The starting design is a nanobody (VHH) of 112 residues, directed at an RteC family protein from Bacteroidales. The target sequence may be one domain of that protein, and both chains are numbered sequentially. Every structure and binding effect here is a computer prediction, not a measurement.

Target: MHLIDETIELIKTEVRIVNLRIKYPEQFQQHANKLFLSPLHLADKTSLINIMEIVSGLFLSKRIIYQNEKPVHLTDLGKAFEWLFNIKLGDYHQKYMDVIKRKPAKLTEFLNELANLTRKEHENKGYR

Starting nanobody: EVQLVESGGGLVQAGGSLRLSCVASGITLDDNFLAWYRQPPGNERDWVATIEGDGPYSADSVKGRFTVSRDNAKNTLYLQMNSLEPEDTATYYCWDYYDDIWGQGTLVTVSS

This is the structural model for those sequences.
């Protein structure tokens, strides 16, 4: 049965990395879509602390979960946003504290801006 | 009922070491998000170190000197504090993110 050999070759990825051969074997690496890049970027004026404000709110909400239904760790949430927008947030726990320590007027400034934009669009469309 | 109880604080000379313990009851620590915070006298509570997912994380002010770890068999979170400085004087608190529970705190005083 030849189909099982192709499946085994996928599992052997680690072995291939360690055992690079001078002559490339006839094995074909596919694996279409193993690299997926987000097409999204932030506009030039967007402050990374605004993104971190969103990340912090989602983290505190506990509504972002793993398949086992446990709330996501801050680092995994931060990494997801880095992938999504092609940015570097870096020290997630420190950046989270930078958000939380902001003065009340600034604490939720971007979240409030987003809420206000949504509310304005509701009104502009004539909904009640 | 979930509870966190810190211990191991005390008076220590600068350059010394202490190990703080946070014993949990009513929960299992193994997949939890656990952190140490500290509150210096007259100041705000600041983050010290966290253990979550793929490893420990620590604030720049304590990096290389403090190490957070856990022992799941004892349901205990640890903070190993080395090369203590007077600025490390604070009440140290253990925090559990999933249950949003704090311990009562343990006082660390570092004398010069």
């Amino acid at each position: 049965m030849h189909l099982i050999d192709e499946t085994i070759e996928l599992i052997k990825t680690e072995v291939r990395i360690v055992n690079l051969r001078i002559k490339y074997p006839e094995q074909f690496q596919q694996h279409a879509n193993k690299l997926f890049l987000s097409p999204l970027h932030l506009a030039d004026k967007t402050s990374l602390i605004n993104i971190m404000e969103i990340v912090s709110g989602l983290f505190l909400s506990k509504r972002i979960i793993y398949q086992n239904e446990k709330p996501v760790h801050l680092t995994d949430l931060g990494k997801a946003f880095e992938w999504l927008f092609n940015i570097k947030l870096g020290d997630y726990h420190q950046k989270y504290m930078d958000v939380i320590k902001r003065k009340p007027a600034k604490l939720t400034e971007f979240l409030n801006e987003l809420a206000n934009l949504t509310r304005k669009e509701h009104e502009n469309k004539g909904y009640r | 009922e979930v509870q966190l109880v810190e211990s191991g604080g005390g008076l220590v000379q600068a350059g010394g070491s202490l190990r703080l313990s946070c014993v949990a009851s009513g929960i299992t620590l193994d997949d939890n998000f656990l952190a140490w915070y500290r509150q210096p006298p007259g100041n705000e509570r600041d983050w010290v170190a966290t253990i979550e997912g793929d490893g420990p994380y620590s604030a720049d002010s304590v990096k290389g000197r403090f190490t957070v770890s856990r022992d799941n068999a004892k349901n205990t979170l640890y903070l190993q504090m080395n090369s203590l400085e007077p600025e490390d004087t604070a009440t140290y608190y253990c925090w559990d993110y999933y249950d949003d529970i704090w311990g009562q705190g343990t006082l660390v005083t570092v004398s010069s």

The nanobody lies across several target helices and adjoining loops. In CDR1, F33 rests against target F59, H73 and H93. In CDR2, E52 hydrogen-bonds to target H73, T75 and H93, Y57 leans on target T75 and H93, and D54 forms a salt bridge with target K79. CDR3 sets Y97 against target F59, K62 and P71, and Y98 against target K70 and P71. From the framework, W47 covers target H93 and M97, while D46 pairs with target K101.

Each variant is built from and compared with the parent, meaning the best design so far.

What does F33→M do in CDR1?

It is expected to give a stronger binder, and this variant becomes the parent. Methionine keeps the contacts with target F59 and H93, while packing against target H73 passes from position 33 to Y98. E52 loses its hydrogen bond to target H73 and its packing on target H93. A flexible hydrophobic chain may fit among these target rings more easily than a rigid phenyl group.

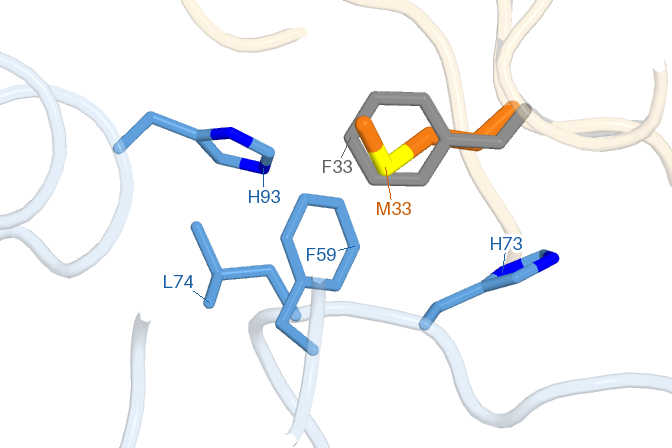
F33→M, with the old side chain in gray, the new one in orange, and target F59, H73, L74 and H93 in blue. Here and below, any dashes link polar atoms that lie close in one sampled model; the discussion ignores those that don't recur across predictions.

How does E52→L/G53→T/D100→Y fare?

Predicted affinity falls sharply, and the edits are dropped. The variant has no reliable modelled pose. Leucine cannot make the hydrogen bonds from E52 to target T75 and H93, whereas G53 and D100 only graze the target. That makes position 52 a suspect, though the edits are not separated.

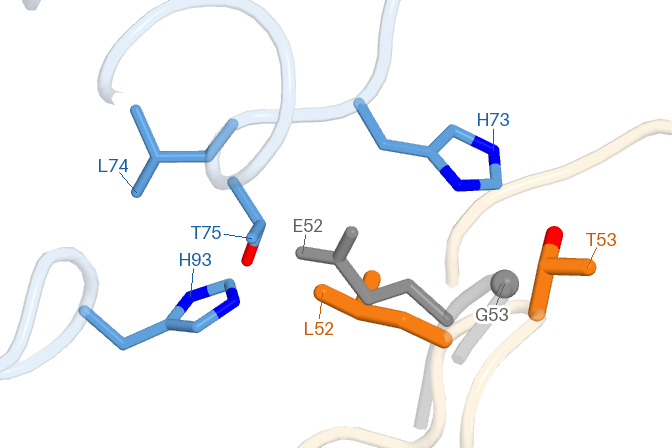
E52→L/G53→T overlaid on the parent's pose, near target H73, T75 and H93.

What about Y57→L/Y97→D/Y98→L?

The result is a large predicted loss with no trustworthy pose, so the parent stays. Three rings go at once: Y57 from target H93, Y97 from target F59, K62 and P71, and Y98 from target K70, P71 and H73. The smaller replacements probably cannot reproduce that packing or the hydrogen bonds of the CDR3 tyrosines.

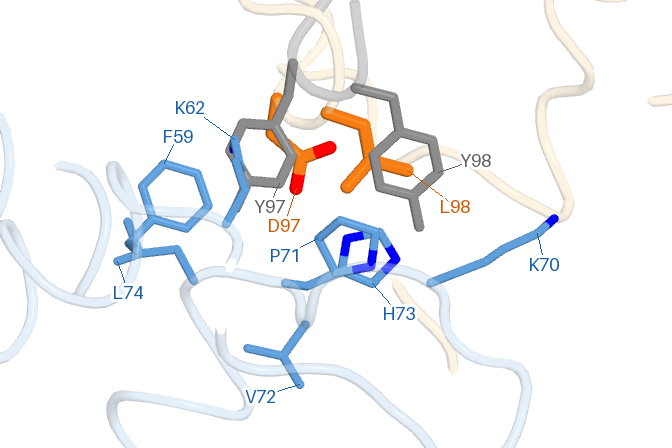
Y97→D/Y98→L beside target F59, K62, K70, P71 and H73.

What happens with M33→F/Y97→H?

This variant is expected to be a much weaker binder and is discarded. Its placement is uncertain. It undoes the earlier methionine edit and shortens Y97, which hydrogen-bonds to the backbone of target F59. Since the starting design docks with F33, the smaller, more polar histidine may add to the cost.

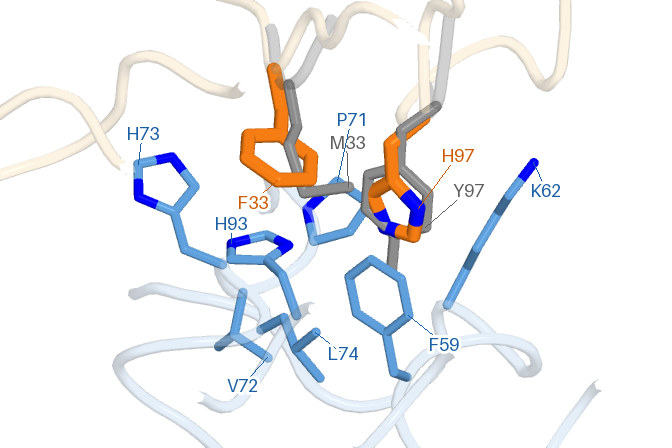
M33→F/Y97→H among target F59, K62, P71, H73 and H93.

How does CDR2 respond to G53→V/D54→S?

Predicted affinity rises, and both edits are carried forward. Where glycine only brushes target H73, V53 packs against it and makes a backbone hydrogen bond to it. E52 also gains a bond to the backbone of target L74. S54 gives up the salt bridge with target K79 and just skims target T75. A closer fit around the histidine plausibly outweighs the lost charge pair, though neither edit is tested alone.

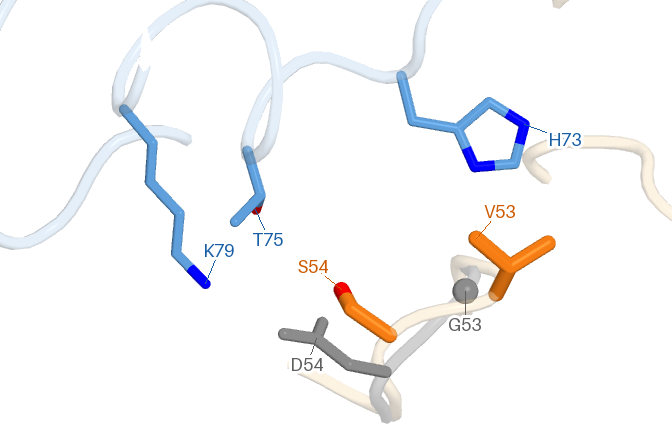
G53→V/D54→S with target H73, T75 and K79.

What comes of M33→T/V53→S/D100→E?

A predicted loss follows, and the parent is kept. T33 and S53 each hydrogen-bond to target H73, and E100 forms a salt bridge with target K62. However, the packing of M33 and V53 disappears, as do the bonds from E52 to the backbone of target L74 and T75 and from Y98 to target H73. The new polar contacts seem a poor exchange for that hydrophobic cover and the existing bonds.

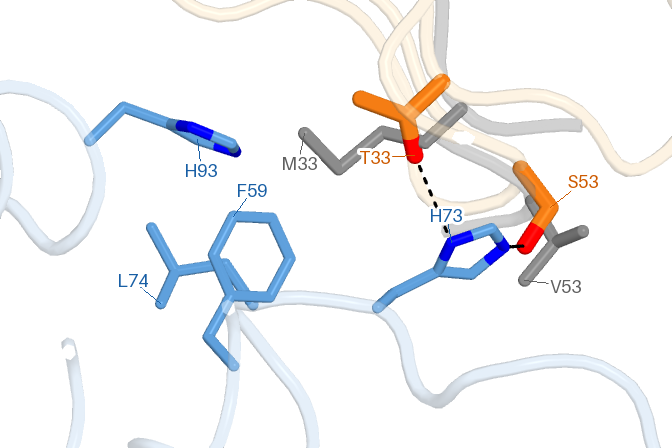
M33→T/V53→S near target F59, H73, L74 and H93.

Where does D31→S/N32→M/Y57→N lead?

It leads to a steep predicted loss, and nothing is retained. No dependable pose emerges. In the parent, D31 bonds to target H73 through its backbone and N32 hardly reaches that residue, while Y57 lies against target T75 and H93. Losing that ring is a plausible cause, but the CDR1 edits could also disturb their loop.

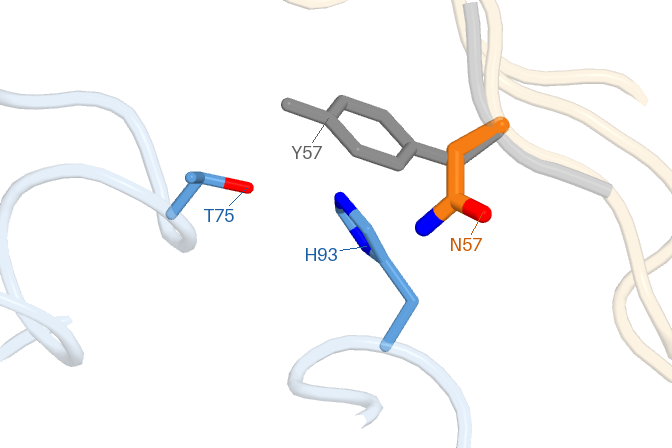
Y57→N overlaid on the parent's pose, beside target T75 and H93.

What is the effect of T50→V/S58→Y?

Predicted affinity is essentially unchanged, so the parent remains. Valine is close to threonine in shape and meets target H93 in the same way. Position 58 makes no lasting contact as either serine or tyrosine.

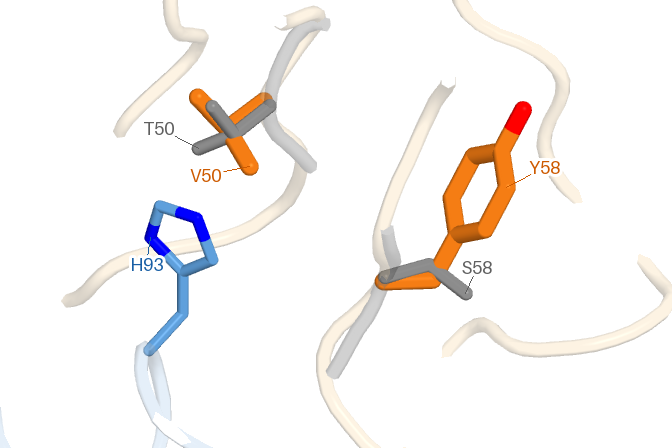
T50→V/S58→Y, shown with target H93.

And T50→V by itself?

Again the prediction is about level, and the edit is not adopted. V50 still sits against target H93, although E52 loses its bond to the backbone of target L74. The threonine hydroxyl appears dispensable.

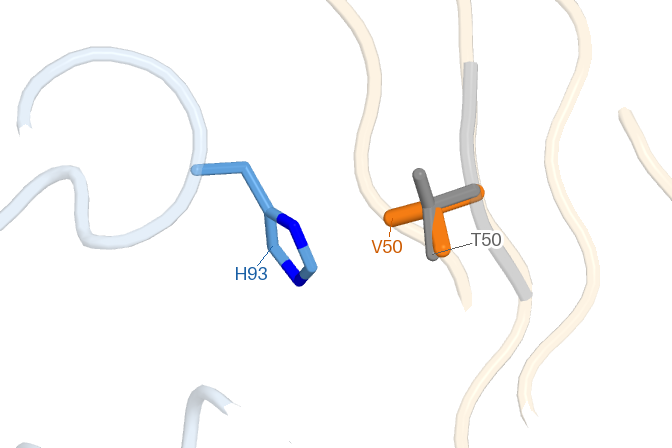
T50→V next to target H93.

How does D31→S/T50→E/Y98→F compare?

Predicted affinity drops steeply, and the variant is set aside without a convincing pose. Phenylalanine lacks the hydroxyl with which Y98 can bond to the target around P71 and H73. Glutamate brings length and charge to the spot where T50 meets target H93. Either could be costly, and the share of D31→S is unknown.

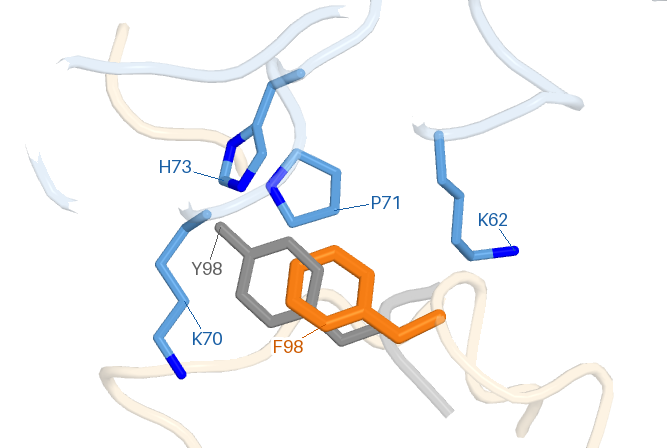
Y98→F overlaid on the parent's pose, near target K70, P71 and H73.

What does T50→V/Y57→W/S58→Y bring?

It brings a predicted gain, and all three edits enter the parent. W57 keeps the tyrosine's contacts with target T75 and H93 and extends to target D91 and Y92. V50 stays on target H93, and Y58 grazes target D91. New hydrogen bonds link W47 to target Q94 and S54 to target T75, while the bond from E52 to target L74 goes. Because T50→V/S58→Y is neutral without it, the tryptophan appears responsible, probably by covering more surface.

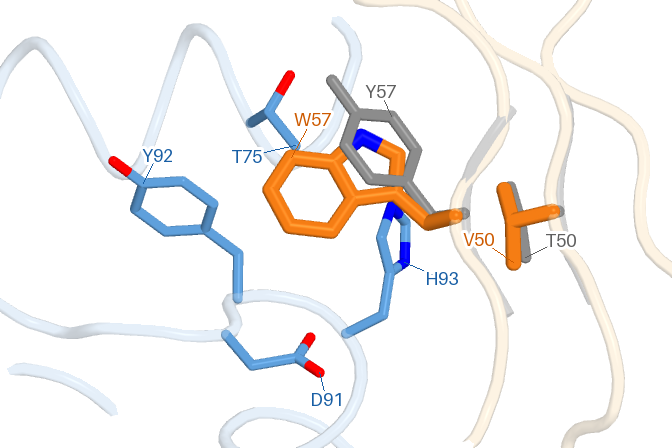
T50→V/Y57→W with target T75, D91, Y92 and H93.

How does Y58→F/Y98→V turn out?

The variant is expected to be a far weaker binder and is not kept. Position 58 still only skims target D91. V98 reaches target P71 alone, losing the tyrosine's packing on target K70 and H73 and its hydrogen bond to the latter. M33 also loses contact with target L74, and Y97 its backbone bond to target K62. These changes point to position 98.

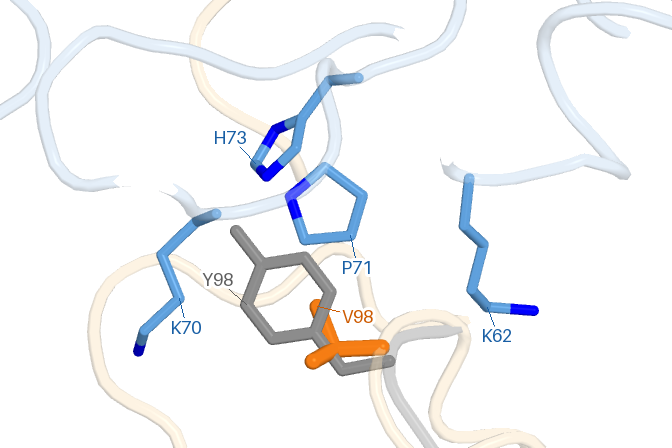
Y98→V near target K62, K70, P71 and H73.

What follows from D31→G/Y98→R?

A large predicted loss leaves the parent in place. G31 lacks the backbone bond to target H73. R98 gives up the tyrosine's contacts and puts a positive charge near target K70, where repulsion is likely. M33 and Y97 lose the same contacts as in the previous variant.

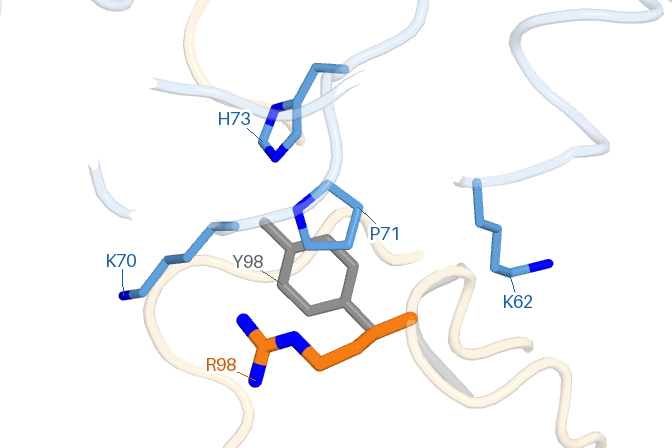
Y98→R near target K62, K70, P71 and H73.

What about Y98→H alone?

Predicted affinity falls, so tyrosine stays. Histidine still lies against target K70 and P71, but it neither packs on target H73 nor bonds to it. This single edit suggests that a ring preserves part of the fit, while the tyrosine's reach and hydroxyl complete it.

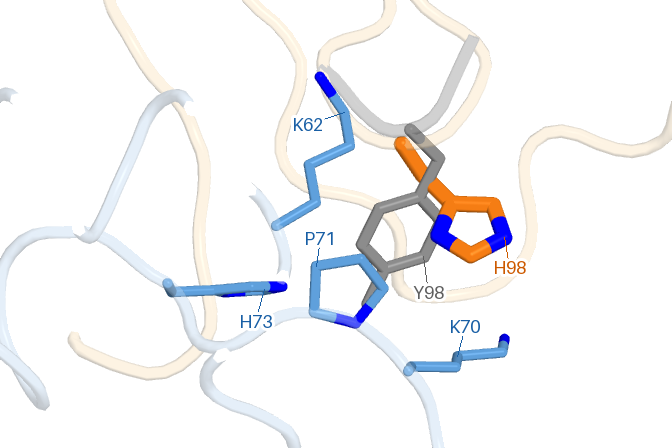
Y98→H with target K62, K70, P71 and H73.

What does E52→S do?

It causes a large predicted loss and is rejected. No pose can be assigned with confidence. The parent's glutamate lies against target H73 and T75 and hydrogen-bonds to target H93 and to both the side chain and backbone of target T75. Serine is polar too, but probably too short to bridge these partners.

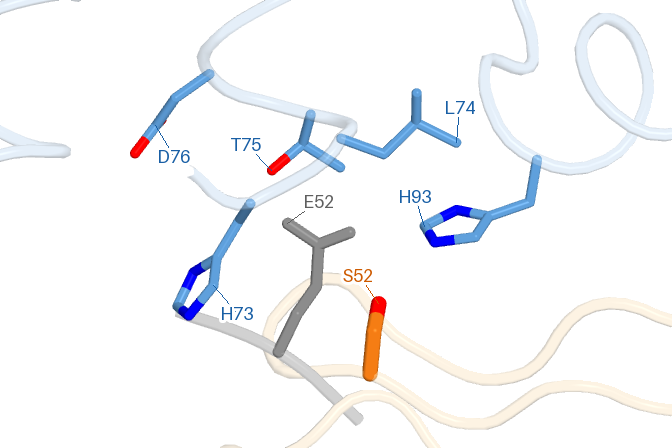
E52→S among target H73, L74, T75, D76 and H93.

How does E52→H/V53→H/Y58→N perform?

This is expected to be a much weaker binder, and the parent stands. Its binding position is unresolved. Histidine probably cannot copy the carboxylate's bonds to target T75 and H93, which fits the other replacements of E52. A second histidine may crowd target H73, while position 58 has little contact to lose.

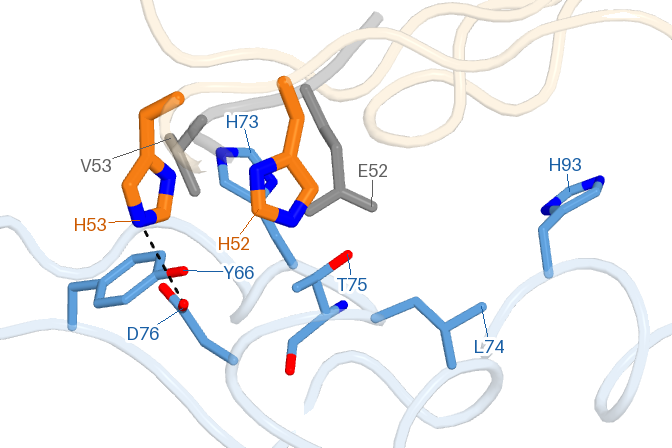
E52→H/V53→H near target H73, L74, T75 and H93.

What is the outcome of M33→W?

Predicted affinity falls a long way, and methionine is retained. Tryptophan touches target F59, H73 and H93 but misses target L74, and W57 loses its packing on target T75. New contacts from D31 to target K70 and from S54 to target T75 evidently do not compensate. As with phenylalanine, a bulky, rigid ring seems to suit this space less well.

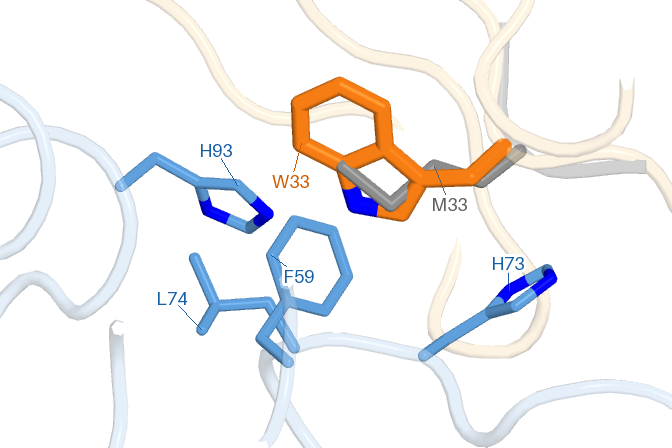
M33→W among target F59, H73, L74 and H93.

The best design overall carries F33→M/T50→V/G53→V/D54→S/Y57→W/S58→Y. It is expected to be a much stronger binder than the start, although its modelled interface is only moderately certain.

Final nanobody: EVQLVESGGGLVQAGGSLRLSCVASGITLDDNMLAWYRQPPGNERDWVAVIEVSGPWYADSVKGRFTVSRDNAKNTLYLQMNSLEPEDTATYYCWDYYDDIWGQGTLVTVSS

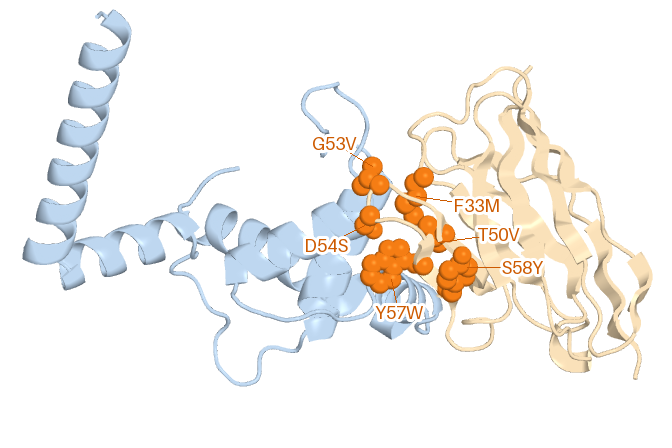
The final complex, with the target in pale blue, the binder in pale orange, and side chains that differ from the start as orange spheres.

The predictions favor a binder that encloses target H73 and H93 with both packing and hydrogen bonds. Binder position 33 does best with flexible methionine, and 52 with glutamate bridging target T75 and H93. Position 57 benefits from tryptophan spread toward target D91 and Y92, and 98 prefers tyrosine spanning target K70, P71 and H73. Valine at 53 is favored together with serine at 54. Y97 is worth keeping, though it is never changed alone, while position 50 accepts threonine or valine and 58 seems permissive. Framework D46 and W47 contribute contacts but are untested.

The same predictions argue against aromatic bulk at 33, replacing E52, shrinking the rings at 57, 97 and 98, placing positive charge beside target K70, and trading hydrophobic packing for small polar side chains.